# Changes to a minibinder against an HTH arsR-type protein

The target was an HTH arsR-type domain-containing protein from Bacillales.

Target sequence: MRSHYETEMAKAAKALSDPIRMKILTMIKMGRQPDYQSPVCTFEPAAVCPADLQLKLGDVSPSKLSYHLKELKDEGYIKECREGKRHYYSLQPERLKQFTKDLSWLYE

Starting minibinder sequence: MIQEYINELDELEQFVVKDAFISKAARERFIEENGYEPTVNDLGEALLAEAEDESEREKHREIVEPFLEFMAENGYTSEDLLQ

Computed backbone of the complex, before any changes:
């Protein structure tokens, strides 16, 4: 019981513990910007394609971006939607709310 | 065909395969550092060696190893990547 909390909290925190992943989260929260070139997602108009993120993260290699997005997706901080061959990412704020709630146990 | 395999991958998997195996920069770096033309396996290992931790290495390995198996099963070499 207690060991599940410690393990799960460590995994959740590790996904957020990288400045590049935090920048990606910020960009996804802000949604599409006027200079983004990818088509708009019909189900989530604010969702962002990896190609647009890559252009804004010029110092991050395509392989590193792929890894960072998968880390965030696997822990549930972002969700992925596909339309044709395109992938779209949107924030899952309820996951962050849950992390904050779980973390608060330590000081309440 | 190699391109047909790549086209069946999702976008993020394509990022990894293209970065490791298709990129001229990756091939040129290998030659500069080692003094010889890389094999397909050499290119795959070079990408995995760039990983900062085991989590990154394992996520990339999940993409790299199947591509290496595909290349080997079909008798493709790194010279076939130049086409």
């Amino acid at each position: 019981m207690r060991s599940h909390y410690e393990t799960e909290m460590a995994k959740a925190a590790k996904a957020l513990s990288d400045p590049i992943r935090m920048k990606i989260l910020t960009m996804i929260k802000m949604g599409r910007q006027p200079d983004y070139q990818s088509p708009v997602c019909t189900f989530e108009p604010a969702a962002v394609c990896p190609a647009d993120l890559q252009l804004k993260l010029g110092d991050v290699s395509p392989s590193k971006l792929s890894y960072h997005l998968k880390e965030l997706k696997d822990e549930g901080y972002i969700k992925e939607c596909r339309e044709g061959k395109r992938h779209y990412y949107s924030l899952q704020p309820e996951r962050l709310k849950q992390f904050t709630k779980d973390l608060s146990w330590l000081y309440e | 065909m190699i391109q047909e395999y790549i086209n069946e991958l999702d976008e993020l998997e394509q990022f990894v395969v293209k970065d490791a195996f298709i990129s001229k920069a990756a091939r040129e770096r290998f030659i500069e550092e080692n003094g010889y033309e890389p094999t397909v396996n050499d290119l795959g290992e070079a990408l995995l060696a760039e990983a900062e931790d085991e989590s990154e290495r394992e996520k990339h390995r999940e993409i790299v190893e199947p591509f290496l198996e595909f290349m080997a099963e079909n008798g493709y070499t790194s010279e076939d990547l130049l086409q």

All structures and outcomes described here were computed, and none was tested at the bench.

## Design 1: K59Q

Changing K59 to glutamine in the binder's fifth helix had a positive predicted effect. The lysine had lain against target Y67, K70 and E71, forming salt bridges with E71 and D74. Glutamine stayed against Y67 and K70 and hydrogen-bonded to E71, while binder D53 gained a hydrogen bond to Y67. Removing a positive charge beside target K70 may have outweighed the lost salt bridges. This design became the current lead.

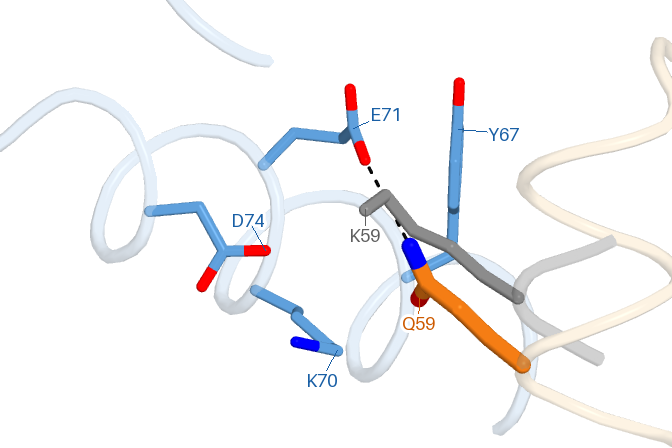
K59Q, with the old side chain in gray, the new one in orange, and target Y67, K70, E71 and D74 in blue. These views use one predicted model apiece and draw its polar contacts as dashes; the discussion ignores those that don't recur across predictions.

## Design 2: F15K

With F15K, in the binder's second helix, computed binding went down sharply. The phenylalanine had rested on target P50 and P62, whereas the lysine could not be placed reliably. Proline rings offer a nonpolar surface, which probably gave a charged side chain no compensation for shedding its water. The current lead kept F15.

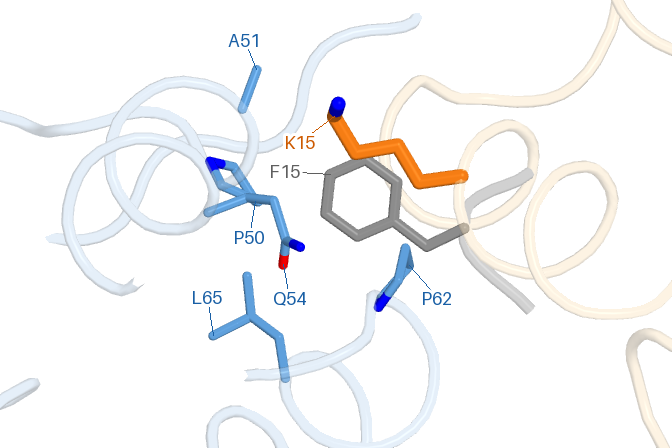
F15K beside target P50, A51, Q54, P62 and L65.

## Design 3: D19T

The design carrying D19T, a turn further along that helix, was predicted to bind worse and was set aside. Aspartate had touched target P62 and S63, hydrogen-bonding to both the backbone and the side chain of S63. Threonine kept the backbone bond but lost the side-chain bond and the contact with P62. A carboxylate seemed better suited to this spot at the start of a target helix, where negative charge is often favorable.

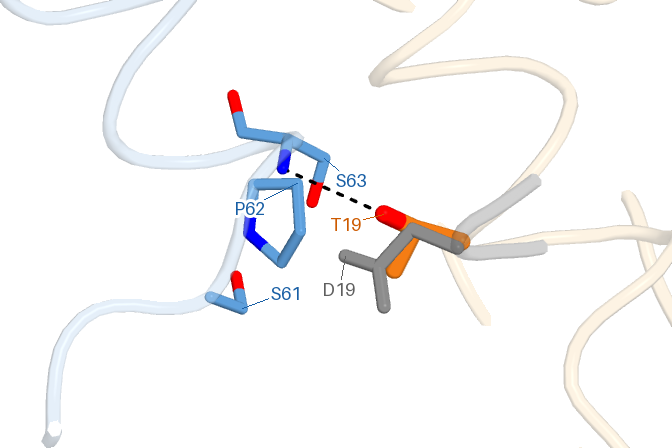
D19T with target S61, P62 and S63.

## Design 4: E56W

The predicted effect of E56W, in the binder's fifth helix, was strongly negative. Glutamate had lain against target K64 and Y67 and formed a salt bridge with the lysine. Tryptophan had no well-defined position in the model. It could not supply the charge and may also have been too bulky, so E56 stayed.

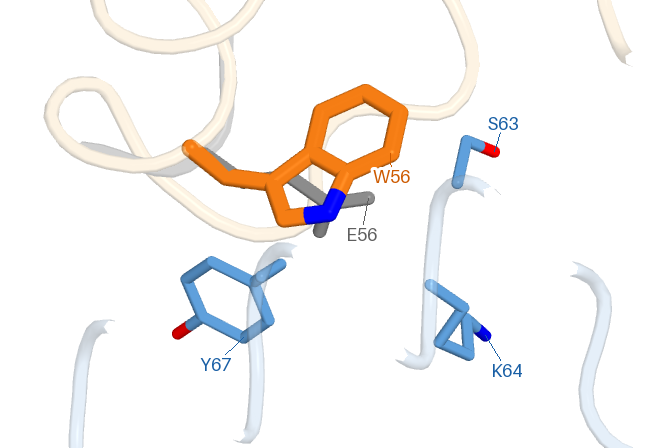
E56W near target S63, K64 and Y67.

## Design 5: F15M

Computed binding stayed about level with F15M. Methionine preserved the ring's contacts with target P50 and P62 and also reached L65 and S66. Elsewhere, binder D10 lost a salt bridge to target R82, and binder E11 and D53 lost hydrogen bonds to the target's A51 backbone and Y67, respectively. The gains and losses may have cancelled, and the change was not carried forward.

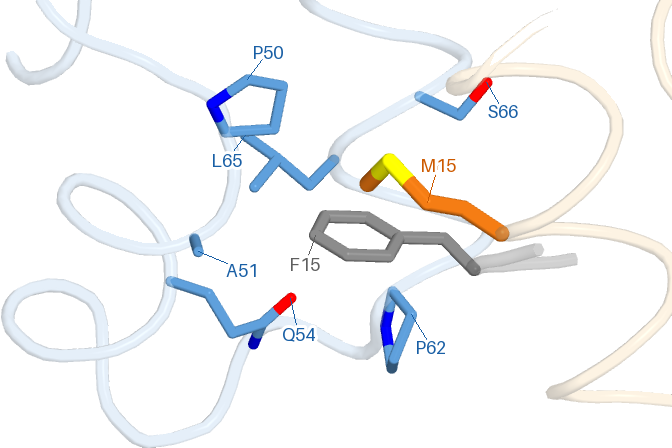
F15M among target P50, P62, L65 and S66.

## Design 6: L47F

L47F, in the binder's fourth helix, had an essentially neutral predicted effect. Leucine had only grazed target S63, and phenylalanine made fuller contact with it. A small polar serine probably offered an aromatic ring little reward. The current lead retained L47.

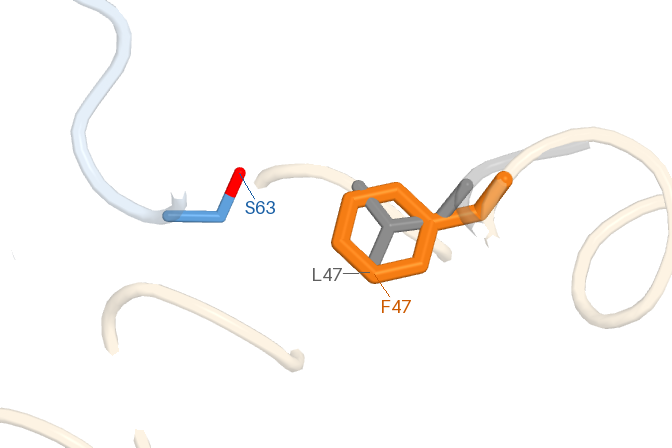
L47F next to target S63.

## Design 7: Q59W

Computed binding went up with Q59W, and this design became the current lead. Tryptophan gave up the glutamine's hydrogen bond to target E71 but remained against Y67 and K70. The binder gained hydrogen bonds from its L12 backbone to target S66 and from S55 to Y67, while losing those from D10, E11 and D53 to target H87, A51 and Y67, respectively. The progression from lysine through glutamine to tryptophan suggested that covering the tyrosine ring and the aliphatic stem of K70 mattered more than pairing with E71.

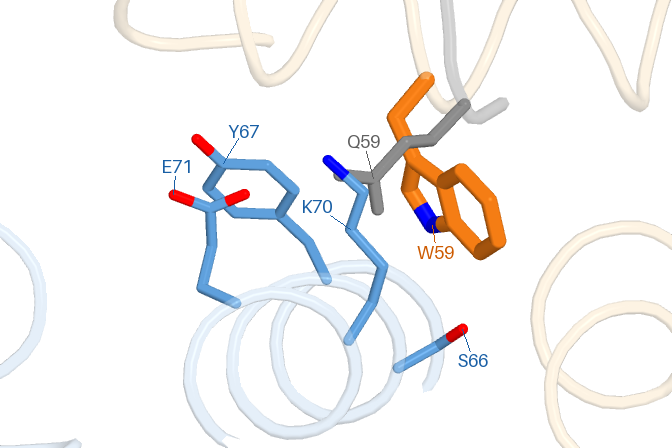
Q59W with target S66, Y67, K70 and E71.

## Design 8: E56Y

With E56Y the binder was predicted to bind far worse, and the change was dropped. Glutamate had still been paired with target K64 and leaning on Y67, but the tyrosine's placement was uncertain. Its hydroxyl apparently could not stand in for a carboxylate. As with tryptophan, lost charge, added bulk or both could have been responsible.

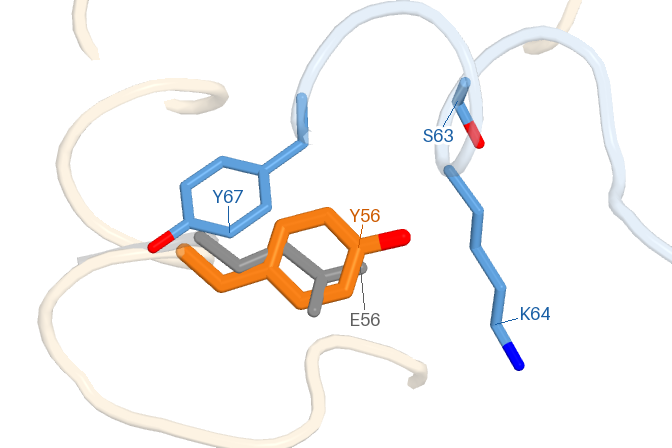
E56Y beside target S63, K64 and Y67.

## Design 9: L47P

L47P sent computed binding steeply down and was discarded. Leucine's glancing touch on target S63 gave way to no consistent contact, too small a loss to explain the result. Proline lacks the amide hydrogen that a helix needs, so it more likely distorted the binder's fourth helix, which also presented the E50 backbone to target K64.

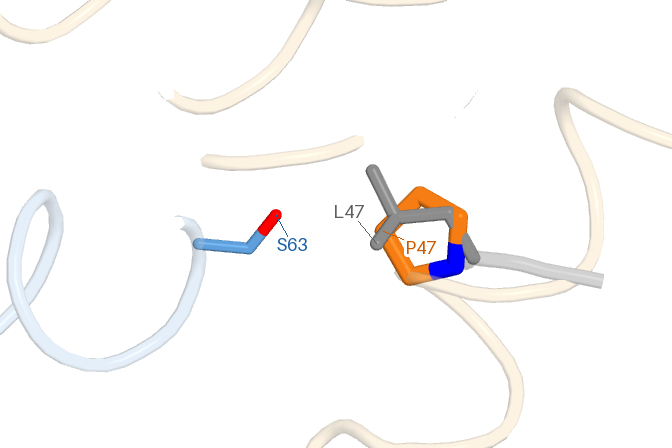
L47P near target S63.

## Design 10: N7D

Predicted binding was little altered by N7D, in the binder's first helix. Asparagine and aspartate each just brushed target K85, and the new charge formed no salt bridge. The position seemed too peripheral to exploit that loop lysine, and N7 remained.

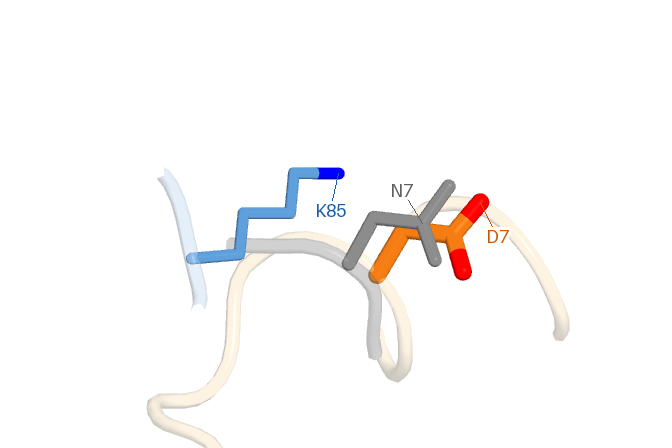
N7D with target K85.

## Design 11: S55E

The S55E design, altered in the fifth helix, was predicted to bind about as well as the current lead and did not replace it. Serine's hydrogen bond to target Y67 was exchanged for a salt bridge to K14, and binder F15 picked up a contact with target A51. The glutamate also came close to target E71, so repulsion and the lost hydrogen bond may have offset the gains.

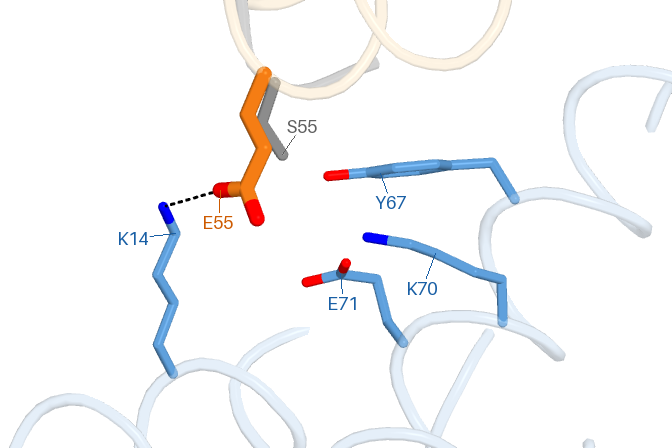
S55E among target K14, Y67, K70 and E71.

## Design 12: N7S

N7S made no appreciable difference to computed binding and was not kept. The shorter serine no longer maintained even the faint contact with target K85. Together with N7D, this suggested that binder position 7 contributed little to the interface.

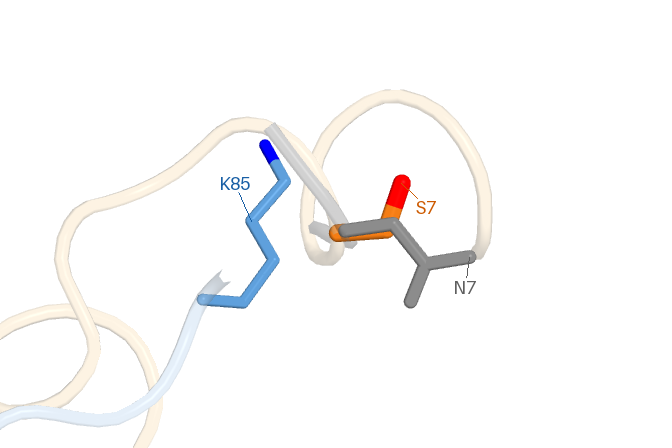
N7S and target K85.

## Design 13: F15M

F15M, now made in a binder containing W59, had a positive predicted effect and gave the new current lead. Methionine again added target L65 and S66 to the contacts with P50 and P62, but this time nothing was lost elsewhere. The binder's E11 and D53 hydrogen bonds that disappeared in design 5 had already gone with Q59W. The flexible side chain plausibly fitted this largely nonpolar patch better, with a benefit that showed only when it cost no other contacts.

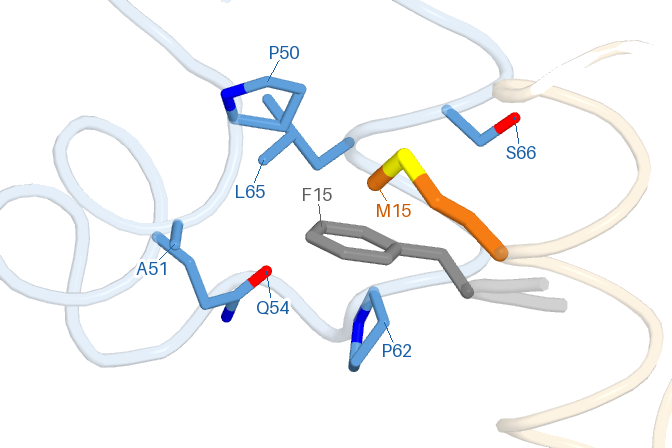
F15M with target P50, A51, Q54, P62, L65 and S66.

## Design 14: E52D

Computed binding held steady with E52D, in the loop between the binder's fourth and fifth helices. Aspartate preserved the salt bridge to target K64, although it no longer lay along the lysine as glutamate had. That extra contact appeared to be worth little. The current lead kept E52.

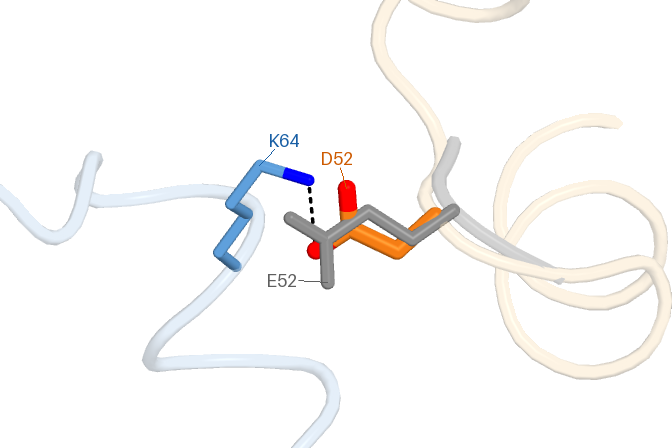
E52D beside target K64.

## Design 15: A51W

A51W, in the same binder loop, had a large negative predicted effect and was rejected. Alanine had scarcely reached target K64, whereas tryptophan pressed against S63 and K64, and binder H60 gained contact with target Y67. However, K64 lost its hydrogen bond to the binder's E50 backbone, along with its salt bridge and close contact with E52. The bulky ring probably disrupted the polar arrangement around this lysine.

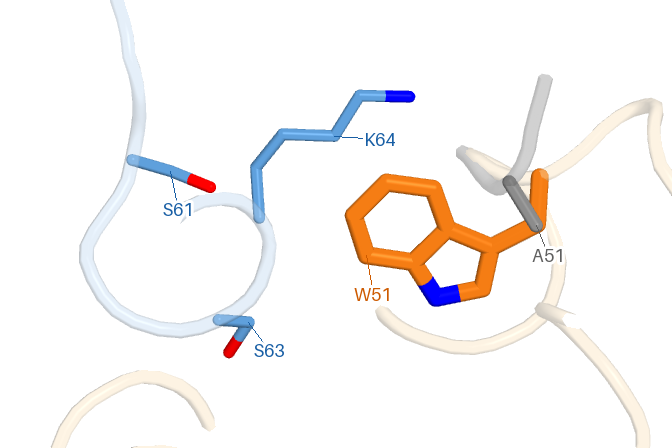
Binder change A51W with target S61, S63 and K64.

## Design 16: E52N

The predicted effect of E52N was roughly neutral, leaving the current lead in place. Asparagine replaced the glutamate's salt bridge and close contact with a hydrogen bond to the same target residue, K64. A polar partner seemed sufficient here, perhaps because binder E56 already supplied a countercharge.

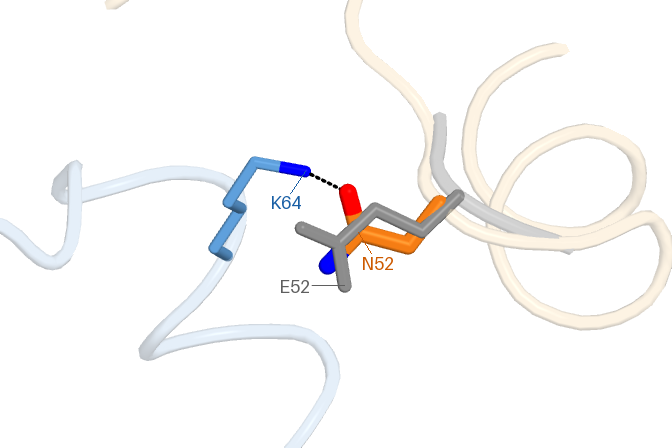
E52N next to target K64.

## Design 17: E11M

With E11M, at the start of the second helix, the binder was predicted to bind better, and it became the current lead. Glutamate had touched and hydrogen-bonded to target H87, but it also sat near the negatively charged target E80. Methionine stayed against H87 without the hydrogen bond, and binder M15 now reached that histidine too. Relief of charge repulsion, with more nonpolar cover for the ring, was a likely explanation.

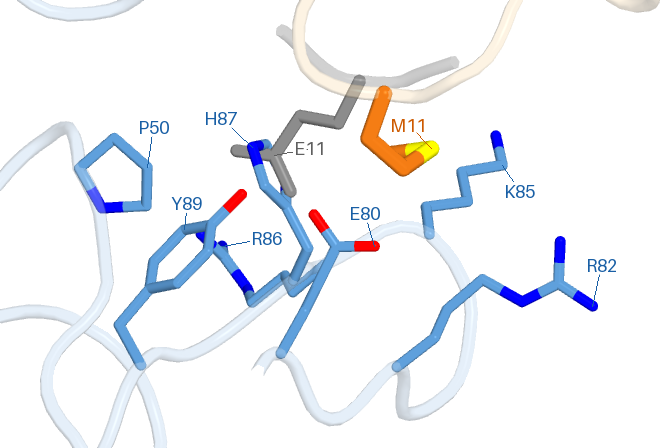
E11M among target P50, E80, R82, H87 and Y89.

## Design 18: S55D

S55D left computed binding about where it was and was not adopted. Like glutamate before it, aspartate traded the hydrogen bond to target Y67 for a salt bridge with K14, and binder M11 additionally touched target R82. The exchange again looked roughly even.

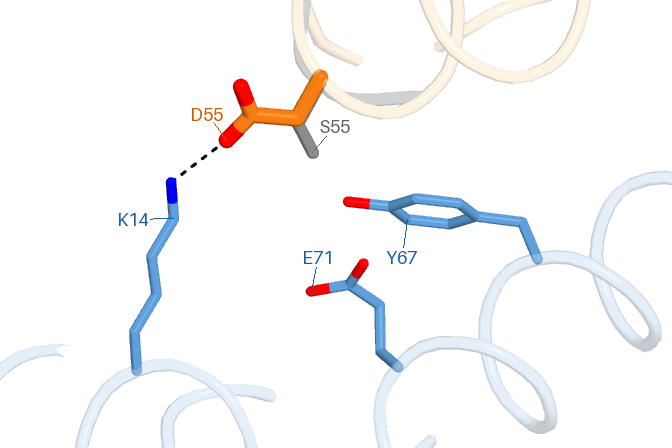
S55D with target K14, Y67 and E71.

## Design 19: E13D

E13D, in the binder's second helix, had no clear predicted effect, so E13 stayed. Both acids made only marginal contact with target S66, and shortening the side chain presumably altered little at the interface.

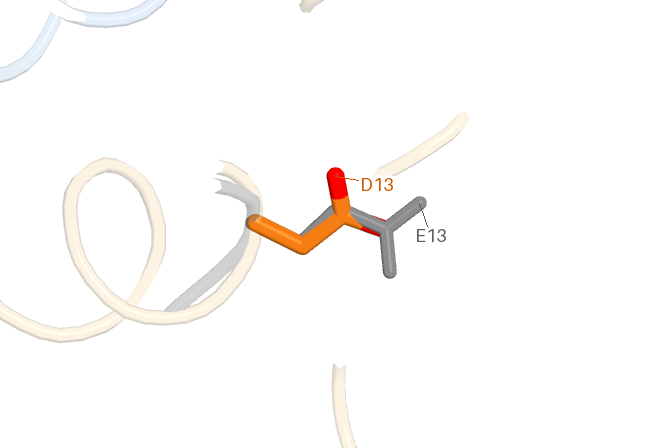
E13D, with no target residue near enough to be drawn.

## The final design and what the target favored

The best design overall was design 17, which carried E11M, F15M and K59W, the last reached by way of glutamine. It was predicted to bind far better than the starting minibinder, and its interface was modelled with confidence.

Final sequence: MIQEYINELDMLEQMVVKDAFISKAARERFIEENGYEPTVNDLGEALLAEAEDESEREWHREIVEPFLEFMAENGYTSEDLLQ

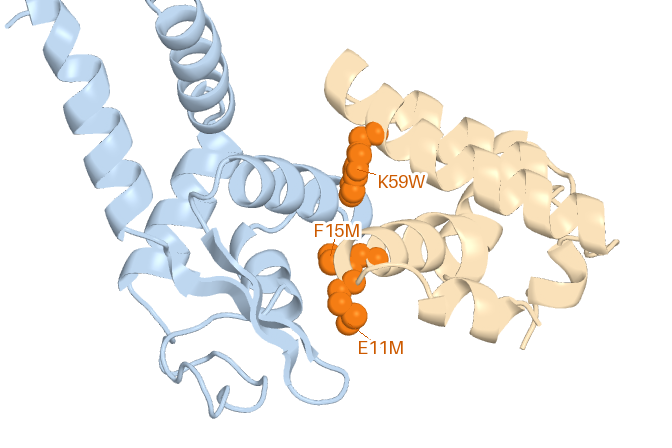
The final complex, with the target in pale blue, the binder in pale orange and the side chains that differ from the start as orange spheres.

Along the binder's second helix, the predictions favored a nonpolar face ending in an acid. M11 covered target H87 without placing a negative charge near E80. Binder L12 lay against target S66, L69 and K70, and V16 against S63, though neither was varied. Binder M15 spanned target P50, P62, L65, S66 and H87, but outperformed phenylalanine only once W59 was present. Aspartate was preferred to threonine at binder position 19, where it engaged both the backbone and the side chain of target S63.

On the binder's fifth helix, the predictions favored a large aromatic at position 59, over target S66, Y67 and K70, and glutamate at 56, paired with K64. The binder's E50 backbone and H60 added hydrogen bonds to target K64 and the S63 backbone, respectively. Binder positions 7, 13, 52 and 55 tolerated the polar alternatives tried without benefiting from them. The predictions weighed most heavily against lysine at binder position 15, aromatics at 56, tryptophan at loop position 51 and proline at helical position 47.